Interviewer: The chemical problem here is to grip a small helical surface where aromatic side chains sit among charged ones and exposed backbone. The target is an AlpA family phage regulatory protein from Halieaceae, possibly a single domain of it, and the binder is a nanobody.

The target sequence is MAAQSTSEQPAKRKRNPPPAPTEFASDTQLAQRYSVSRATIWRWSQEGKIPPPLRITGNCTRWRLSEVIEAVEGAA

The starting nanobody is EVQLQASGGGLVQPGGSLRLSCAASGITVSDLLMSWYRQAPGKQREVVATIYIDGRTTYQDSVEGRFTISRDMAKNTVYLQMNSLKPEDTAVYFCNAVDLRSGLPRYWGQGTQVTVSS

Predicted starting complex, target first:
Amino acid sequence: MAAQSTSEQPAKRKRNPPPAPTEFASDTQLAQRYSVSRATIWRWSQEGKIPPPLRITGNCTRWRLSEVIEAVEGAA
Amino acid sequence: EVQLQASGGGLVQPGGSLRLSCAASGITVSDLLMSWYRQAPGKQREVVATIYIDGRTTYQDSVEGRFTISRDMAKNTVYLQMNSLKPEDTAVYFCNAVDLRSGLPRYWGQGTQVTVSS
């Protein structure tokens, strides 16, 4: 009769994982998402088409993914 | 000049199907991030489906499994196949394109009305 979900199923799957609005993306990850060059990602940022990146540590530079998606995909 | 021409709307009964078309001119659809939006009376415009340059697709939860976005490179056209239509799908539908290779200009087609009613 009704099969139970496994007790080991991660709770995140049953409760939908939180959105990743604070998740960060590198220039490489953004370039892959949009099928453009990394140079294009930097040009978008320098021209104000997407928000500027955040410097996390040293030379580790990242964008908030949710902000890039809003700028590129979600603007109306 | 870039133009998007949306068509294919109409009146259908619940459970019916429609296919919307968005023909592009002045630019190749393979260079575009393309989306269908809809706006019901008194509501904000919302994204329904998106097709990325690499062909990957995403859908609003309420239409996933019923709607399919696709494109035909030879006809330079993007489609929205809408199956199992419900009254809540009633809206004006718009196609939208973003040129990812030319600094993110956006283009909108004129709306096409979809009405789902018995």

How do they meet?

Designer: Every structure here, and every gain, loss or tie, is a computational estimate rather than a measurement. Numbering runs sequentially along each chain, with no antibody scheme. The nanobody's L33, L100 and L104 supply nonpolar contact, while its Y37, Y52, R56, G103 and R106 make hydrogen bonds. Each design is compared with the parent sequence, meaning the best one so far.

Interviewer: Is the L33->F + D54->G design predicted to bind more strongly?

Designer: No, far more weakly. In the parent, L33 of CDR1 rests against target Y34 and E73, while D54 of CDR2 only grazes target S35. The variant has no reliable placement on the target. The ring may crowd its neighbours, or glycine may loosen the loop, but this pair cannot separate the two.

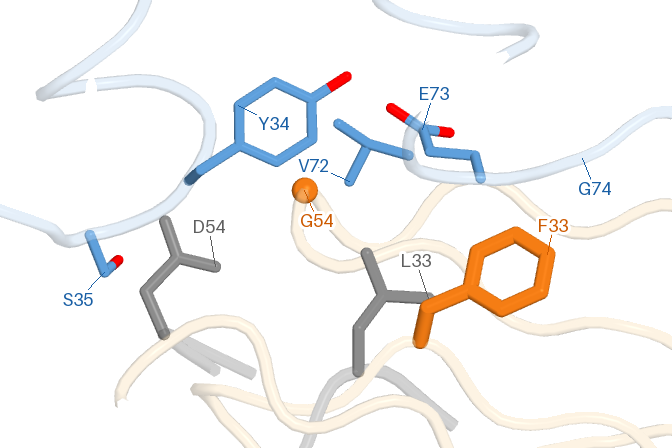
L33->F + D54->G near target Y34, S35 and E73, with old side chains gray, new ones orange and target residues blue. Here and below, any dashes link polar atoms that lie close in one sampled model; the discussion ignores those that don't recur across predictions.

Interviewer: Does Y52->E + L100->N outperform the parent sequence?

Designer: No, it is predicted to underperform badly. Y52 in CDR2 hydrogen-bonds to target R33 and E73, and L100 in CDR3 lies against target Y34 and W44. The variant's binding geometry is unresolved. Plausibly, glutamate repels E73 and asparagine is too polar for the aromatic patch.

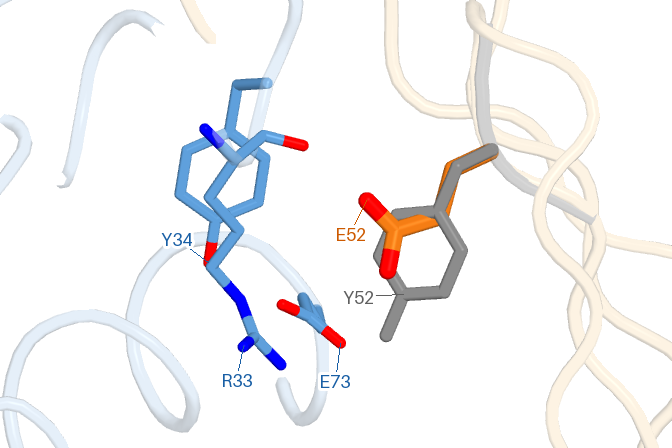
Y52->E laid onto the parent's pose, beside target R33, Y34 and E73.

Interviewer: Quick check on L32->K + L104->M: gain, loss, or wash?

Designer: A predicted gain. Position 32 in CDR1 makes no lasting contact with either side chain. In CDR3, M104 touches target W44, K49 and V72, just as leucine does. The pose shifts, and the nanobody's L33 loses contact with target Y34. Flexible methionine may fit better, but neither substitution can be credited alone. Both enter the parent sequence.

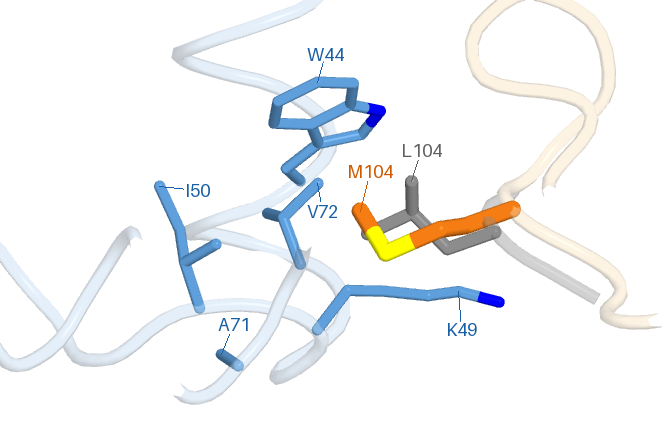
L104->M among target W44, K49 and V72.

Interviewer: Is S102->A expected to strengthen binding?

Designer: No, it appears to weaken it. Neither serine nor alanine at this CDR3 position keeps in touch with the target. Elsewhere, framework R45 gains a contact with target A76. The contacts don't explain the loss.

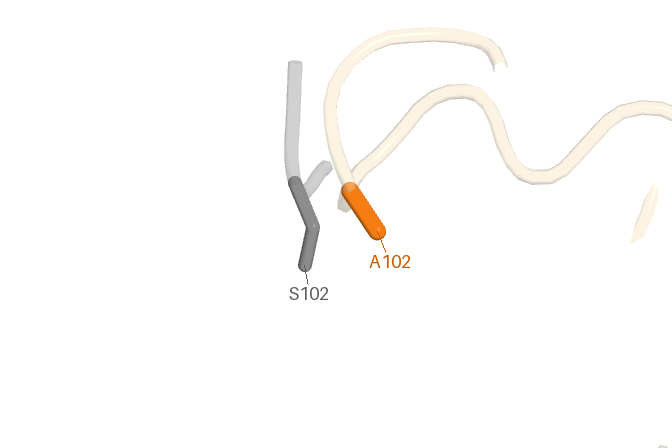
S102->A, with no target residue close enough to draw.

Interviewer: Does L33->Q + R101->Q beat the parent sequence?

Designer: No, it falls far behind in predicted binding. The parent's L33 now sits against target V72 and E73, and R101 in CDR3 hydrogen-bonds to the backbone of target S35. The variant cannot be placed with confidence. A more polar side chain at 33, a shorter one at 101, or both could be responsible.

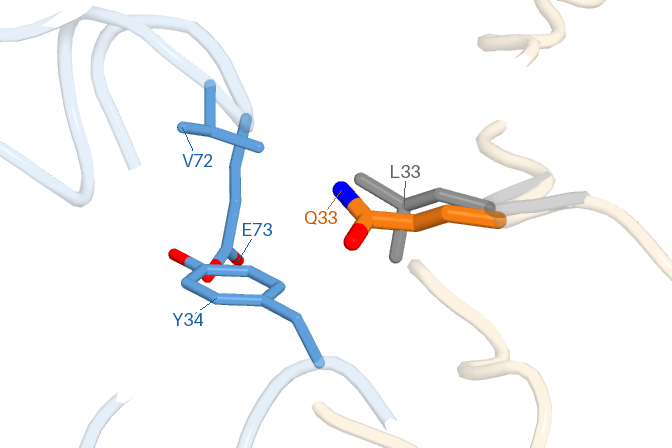
L33->Q laid onto the parent's pose, near target Y34, V72 and E73.

Interviewer: And T50->D: gain, loss, or wash?

Designer: A large predicted loss, with no dependable pose. T50 in CDR2 has no persistent target contact, but it lies near target E73. My inference is that a second carboxylate is unwelcome there, although aspartate might also disturb the nanobody itself.

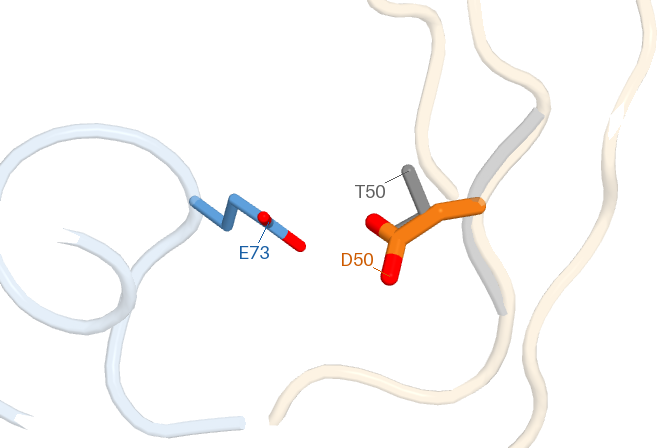
T50->D laid onto the parent's pose, near target E73.

Interviewer: Is the R101->Y design predicted to bind more tightly?

Designer: No, it appears to bind more weakly. Tyrosine keeps the hydrogen bond to the backbone of target S35 and adds contact with target V36, while the pose shifts. The extra contact brings no net benefit, perhaps because arginine's reach or charge suits this spot better.

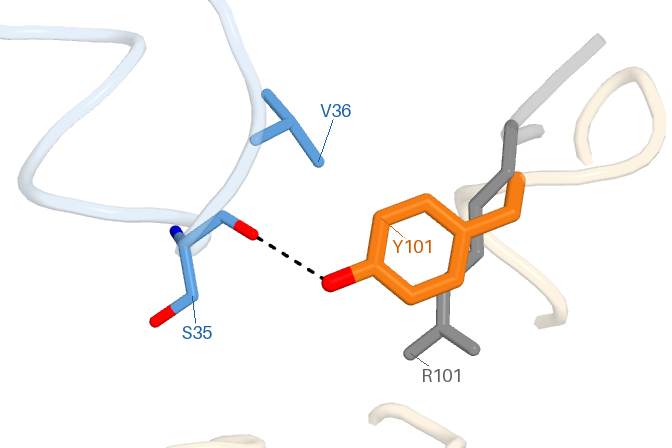
R101->Y beside target S35 and V36.

Interviewer: Does G103->L + R106->N outperform the parent sequence?

Designer: No, it is computed to do far worse. Both residues belong to CDR3. G103 hydrogen-bonds through its backbone to target K49, and R106 bonds to the backbone of target A71 and V72. The variant finds no trustworthy arrangement. Leucine may not fit where glycine does, and asparagine may be too short to replace arginine.

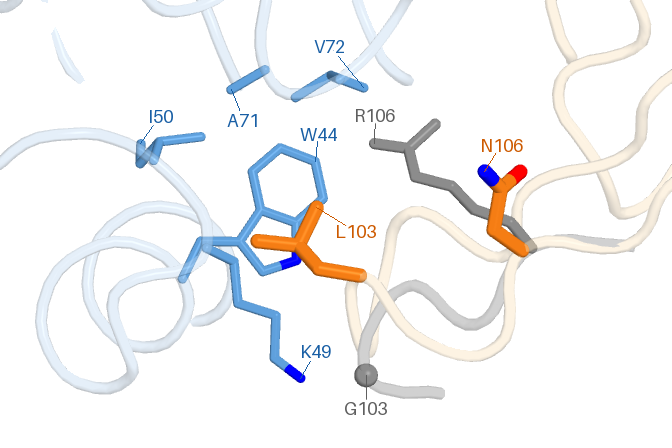
G103->L + R106->N laid onto the parent's pose, near target W44, K49, A71 and V72.

Interviewer: What about Y52->F + L100->N: gain, loss, or wash?

Designer: A heavy predicted loss, and the docking is uncertain. Phenylalanine keeps the ring that lies against target R33, Y34 and E73, but lacks the hydroxyl for hydrogen bonding. Asparagine again replaces the leucine touching target Y34 and W44. Since both designs with L100->N fare badly, this says little about the hydroxyl alone.

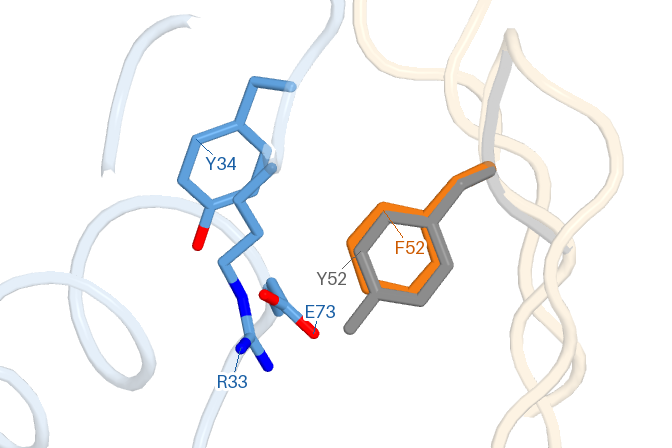
Y52->F laid onto the parent's pose, beside target R33, Y34 and E73.

Interviewer: Is R56->G predicted to bind the target more strongly?

Designer: No, much more weakly. R56 in CDR2 hydrogen-bonds to the backbone of target R33, and with glycine no convincing complex emerges. Glycine removes the whole side chain and makes the backbone more flexible, so the cause need not be that particular bond.

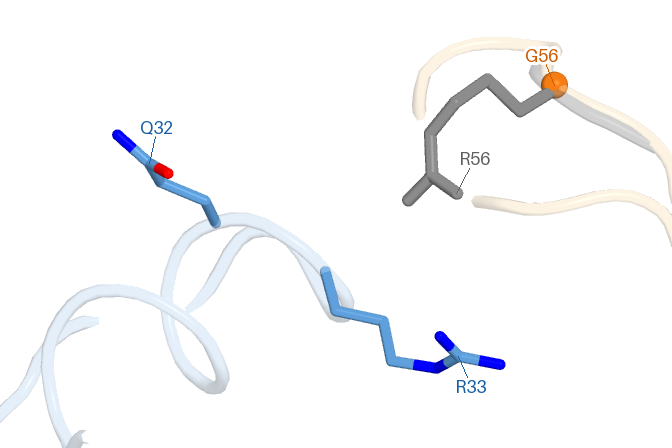
R56->G laid onto the parent's pose, near target Q32 and R33.

Interviewer: Does Y52->K + R101->K improve on the parent sequence?

Designer: No, its predicted binding is far poorer. K52 still touches target R33, but it loses tyrosine's hydrogen bonds to R33 and E73 and puts two positive charges close together. K101 touches target V36 and lacks arginine's bond to the S35 backbone. Repulsion and lost hydrogen bonds are both plausible causes.

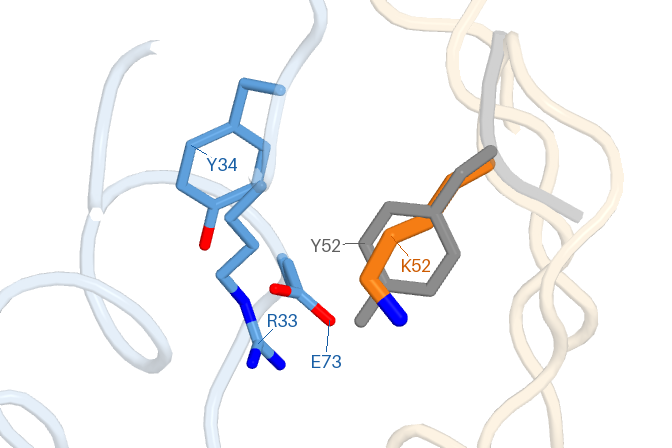
Y52->K beside target R33, Y34 and E73.

Interviewer: Take T50->N + G103->H: gain, loss, or wash?

Designer: A large predicted loss, with no well-defined binding mode. The parent's T50 makes no regular contact, while G103 has its backbone bond to target K49. Both designs that enlarge G103 lose heavily, which suggests limited room, but each carries another substitution.

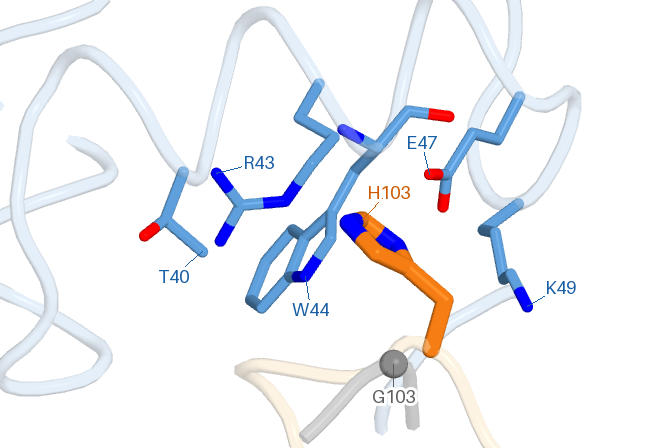
G103->H laid onto the parent's pose, near target T40, W44 and K49.

Interviewer: Is L33->F on its own predicted to bind more strongly?

Designer: No, far more weakly. Leucine nestles against target V72 and E73, whereas the phenylalanine variant has no credible pose. In this parent, the substitution is enough to do the damage alone. Both side chains are hydrophobic, so size or shape is the likelier problem.

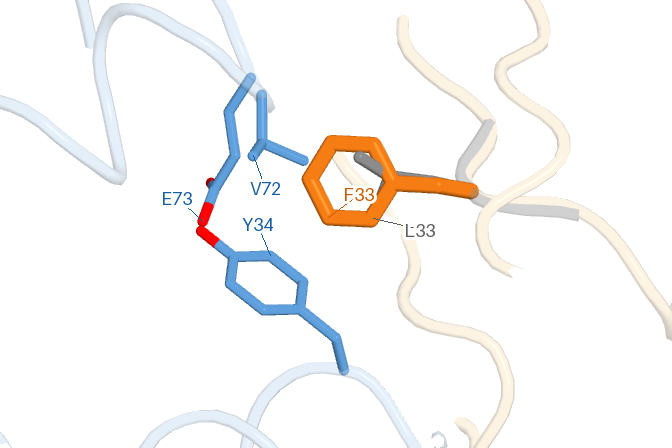
L33->F laid onto the parent's pose, near target Y34, V72 and E73.

Interviewer: Does R56->L outperform the parent sequence?

Designer: Yes, it is predicted to outperform it. The bond to the backbone of target R33 goes, and leucine instead meets A11 and R13 in the target's N-terminal loop. The pose shifts. The nanobody's Y52 and T58 also gain contact with R13, and framework V47 forms a backbone-to-backbone hydrogen bond with target A75.

Removing a positive charge probably eases the approach to this basic stretch, and leucine offers a nonpolar surface that glycine cannot. R56->L joins the parent sequence.

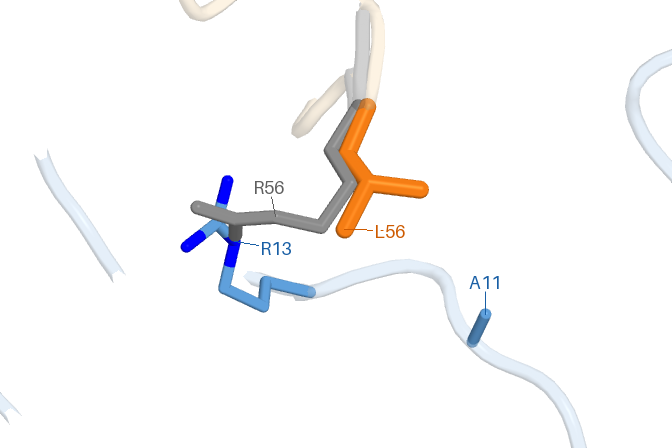
R56->L beside target A11 and R13, with the old binder laid onto the new pose.

Interviewer: Now R101->F: gain, loss, or wash?

Designer: A large predicted loss. Phenylalanine touches target V36, but its side chain cannot hydrogen-bond to the S35 backbone. The pose moves, the nanobody's Y52 loses target R13, and its T58 loses both R13 and K14. Tyrosine keeps the bond and costs less, which suggests the bond matters, though the two have different parents.

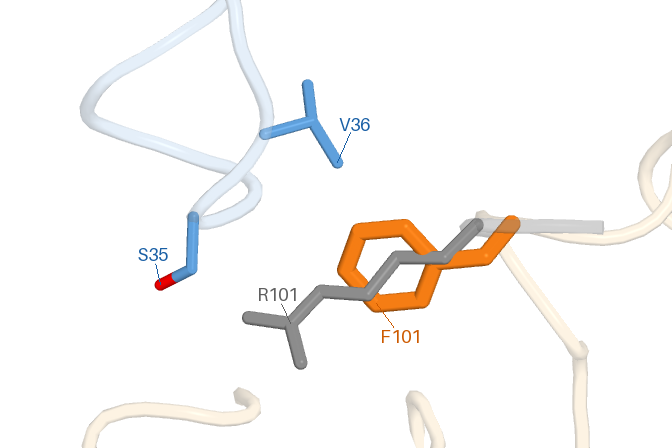
R101->F beside target S35 and V36.

Interviewer: Is the L100->R design expected to bind more strongly?

Designer: No, it appears far weaker, and its position on the target is unclear. Leucine sits against the rings of target Y34 and W44. Arginine can stack on aromatics, but here it probably brings too much length and charge into a snug, nonpolar spot.

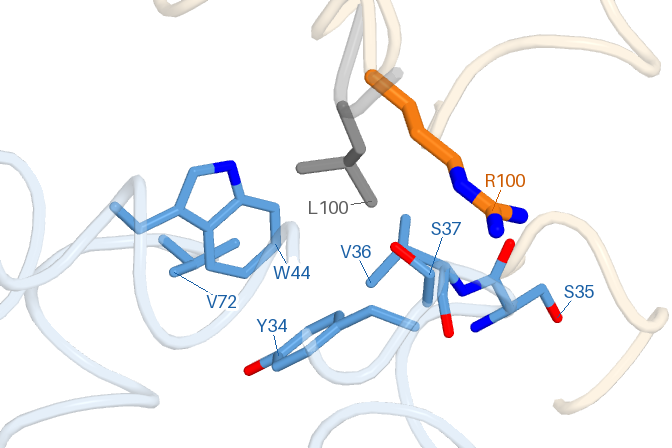
L100->R laid onto the parent's pose, near target Y34, V36, W44 and V72.

Interviewer: Does L100->I outperform the parent sequence?

Designer: No, it is predicted to underperform by a wide margin. Leucine's contact with target Y34 and W44 gives way to an uncertain pose. Isoleucine has the same size and similar hydrophobicity but branches closer to the backbone, so I infer that exact shape matters, for the contact or for the loop.

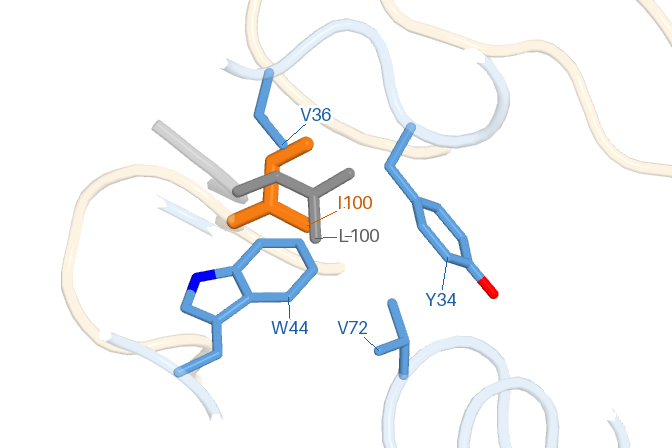
L100->I near target Y34, V36, W44 and V72.

Interviewer: And L33->I + T57->I: gain, loss, or wash?

Designer: A steep predicted loss, without a reliable pose. The parent's L33 contacts target V72 and E73, while T57 in CDR2 only brushes target K12 and R13. Altered branching at 33 would fit the shape sensitivity suggested by phenylalanine, but T57->I may contribute.

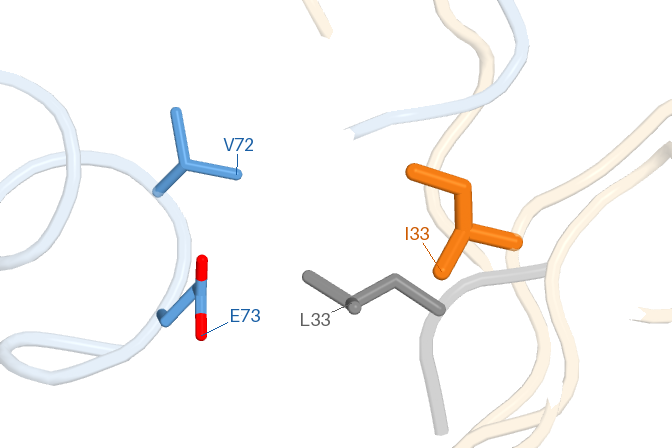
L33->I near target V72 and E73.

Interviewer: Which design comes out best overall?

Designer: The one carrying L32->K + R56->L + L104->M. It is predicted to bind far better than the starting nanobody, though its modelled interface is only moderately confident.

Its sequence is EVQLQASGGGLVQPGGSLRLSCAASGITVSDKLMSWYRQAPGKQREVVATIYIDGLTTYQDSVEGRFTISRDMAKNTVYLQMNSLKPEDTAVYFCNAVDLRSGMPRYWGQGTQVTVSS

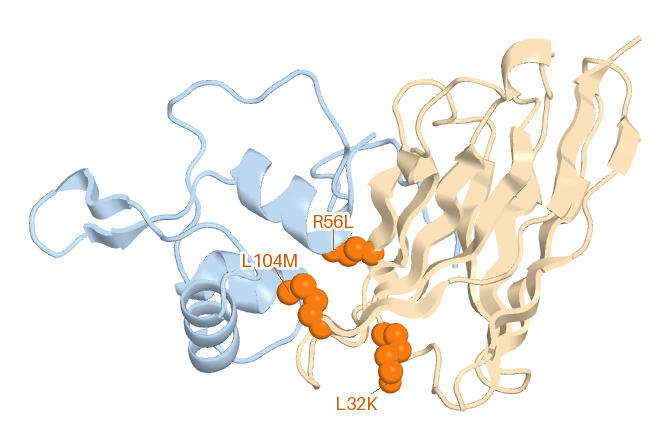
The final complex, with the target pale blue, the nanobody pale orange and side chains that differ from the start as orange spheres.

Interviewer: What does this target want from a binder?

Designer: The predictions favor leucine at binder position 100 against target Y34 and W44, and at 33 against target V72 and E73. Methionine at 104 suits the surface by target W44, K49 and V72, though its gain comes paired with K32.

Around those contacts, they favor keeping the hydrogen bonds: binder Y52 to target R33 and E73, G103 to K49, and Y37, R101 and R106 to the target's backbone. Support for Y52, G103 and R106 comes from paired substitutions, and Y37 is untested. Toward the target's basic N-terminal loop, they favor leucine at 56, with binder D54 forming a salt bridge to R13.

They disfavor aspartate at 50, alanine at 102, glycine at 56, aromatics at 33 or 101, and probably positive charge at 52 or bulk at 103. At 100, even isoleucine is predicted to be a poor stand-in for leucine.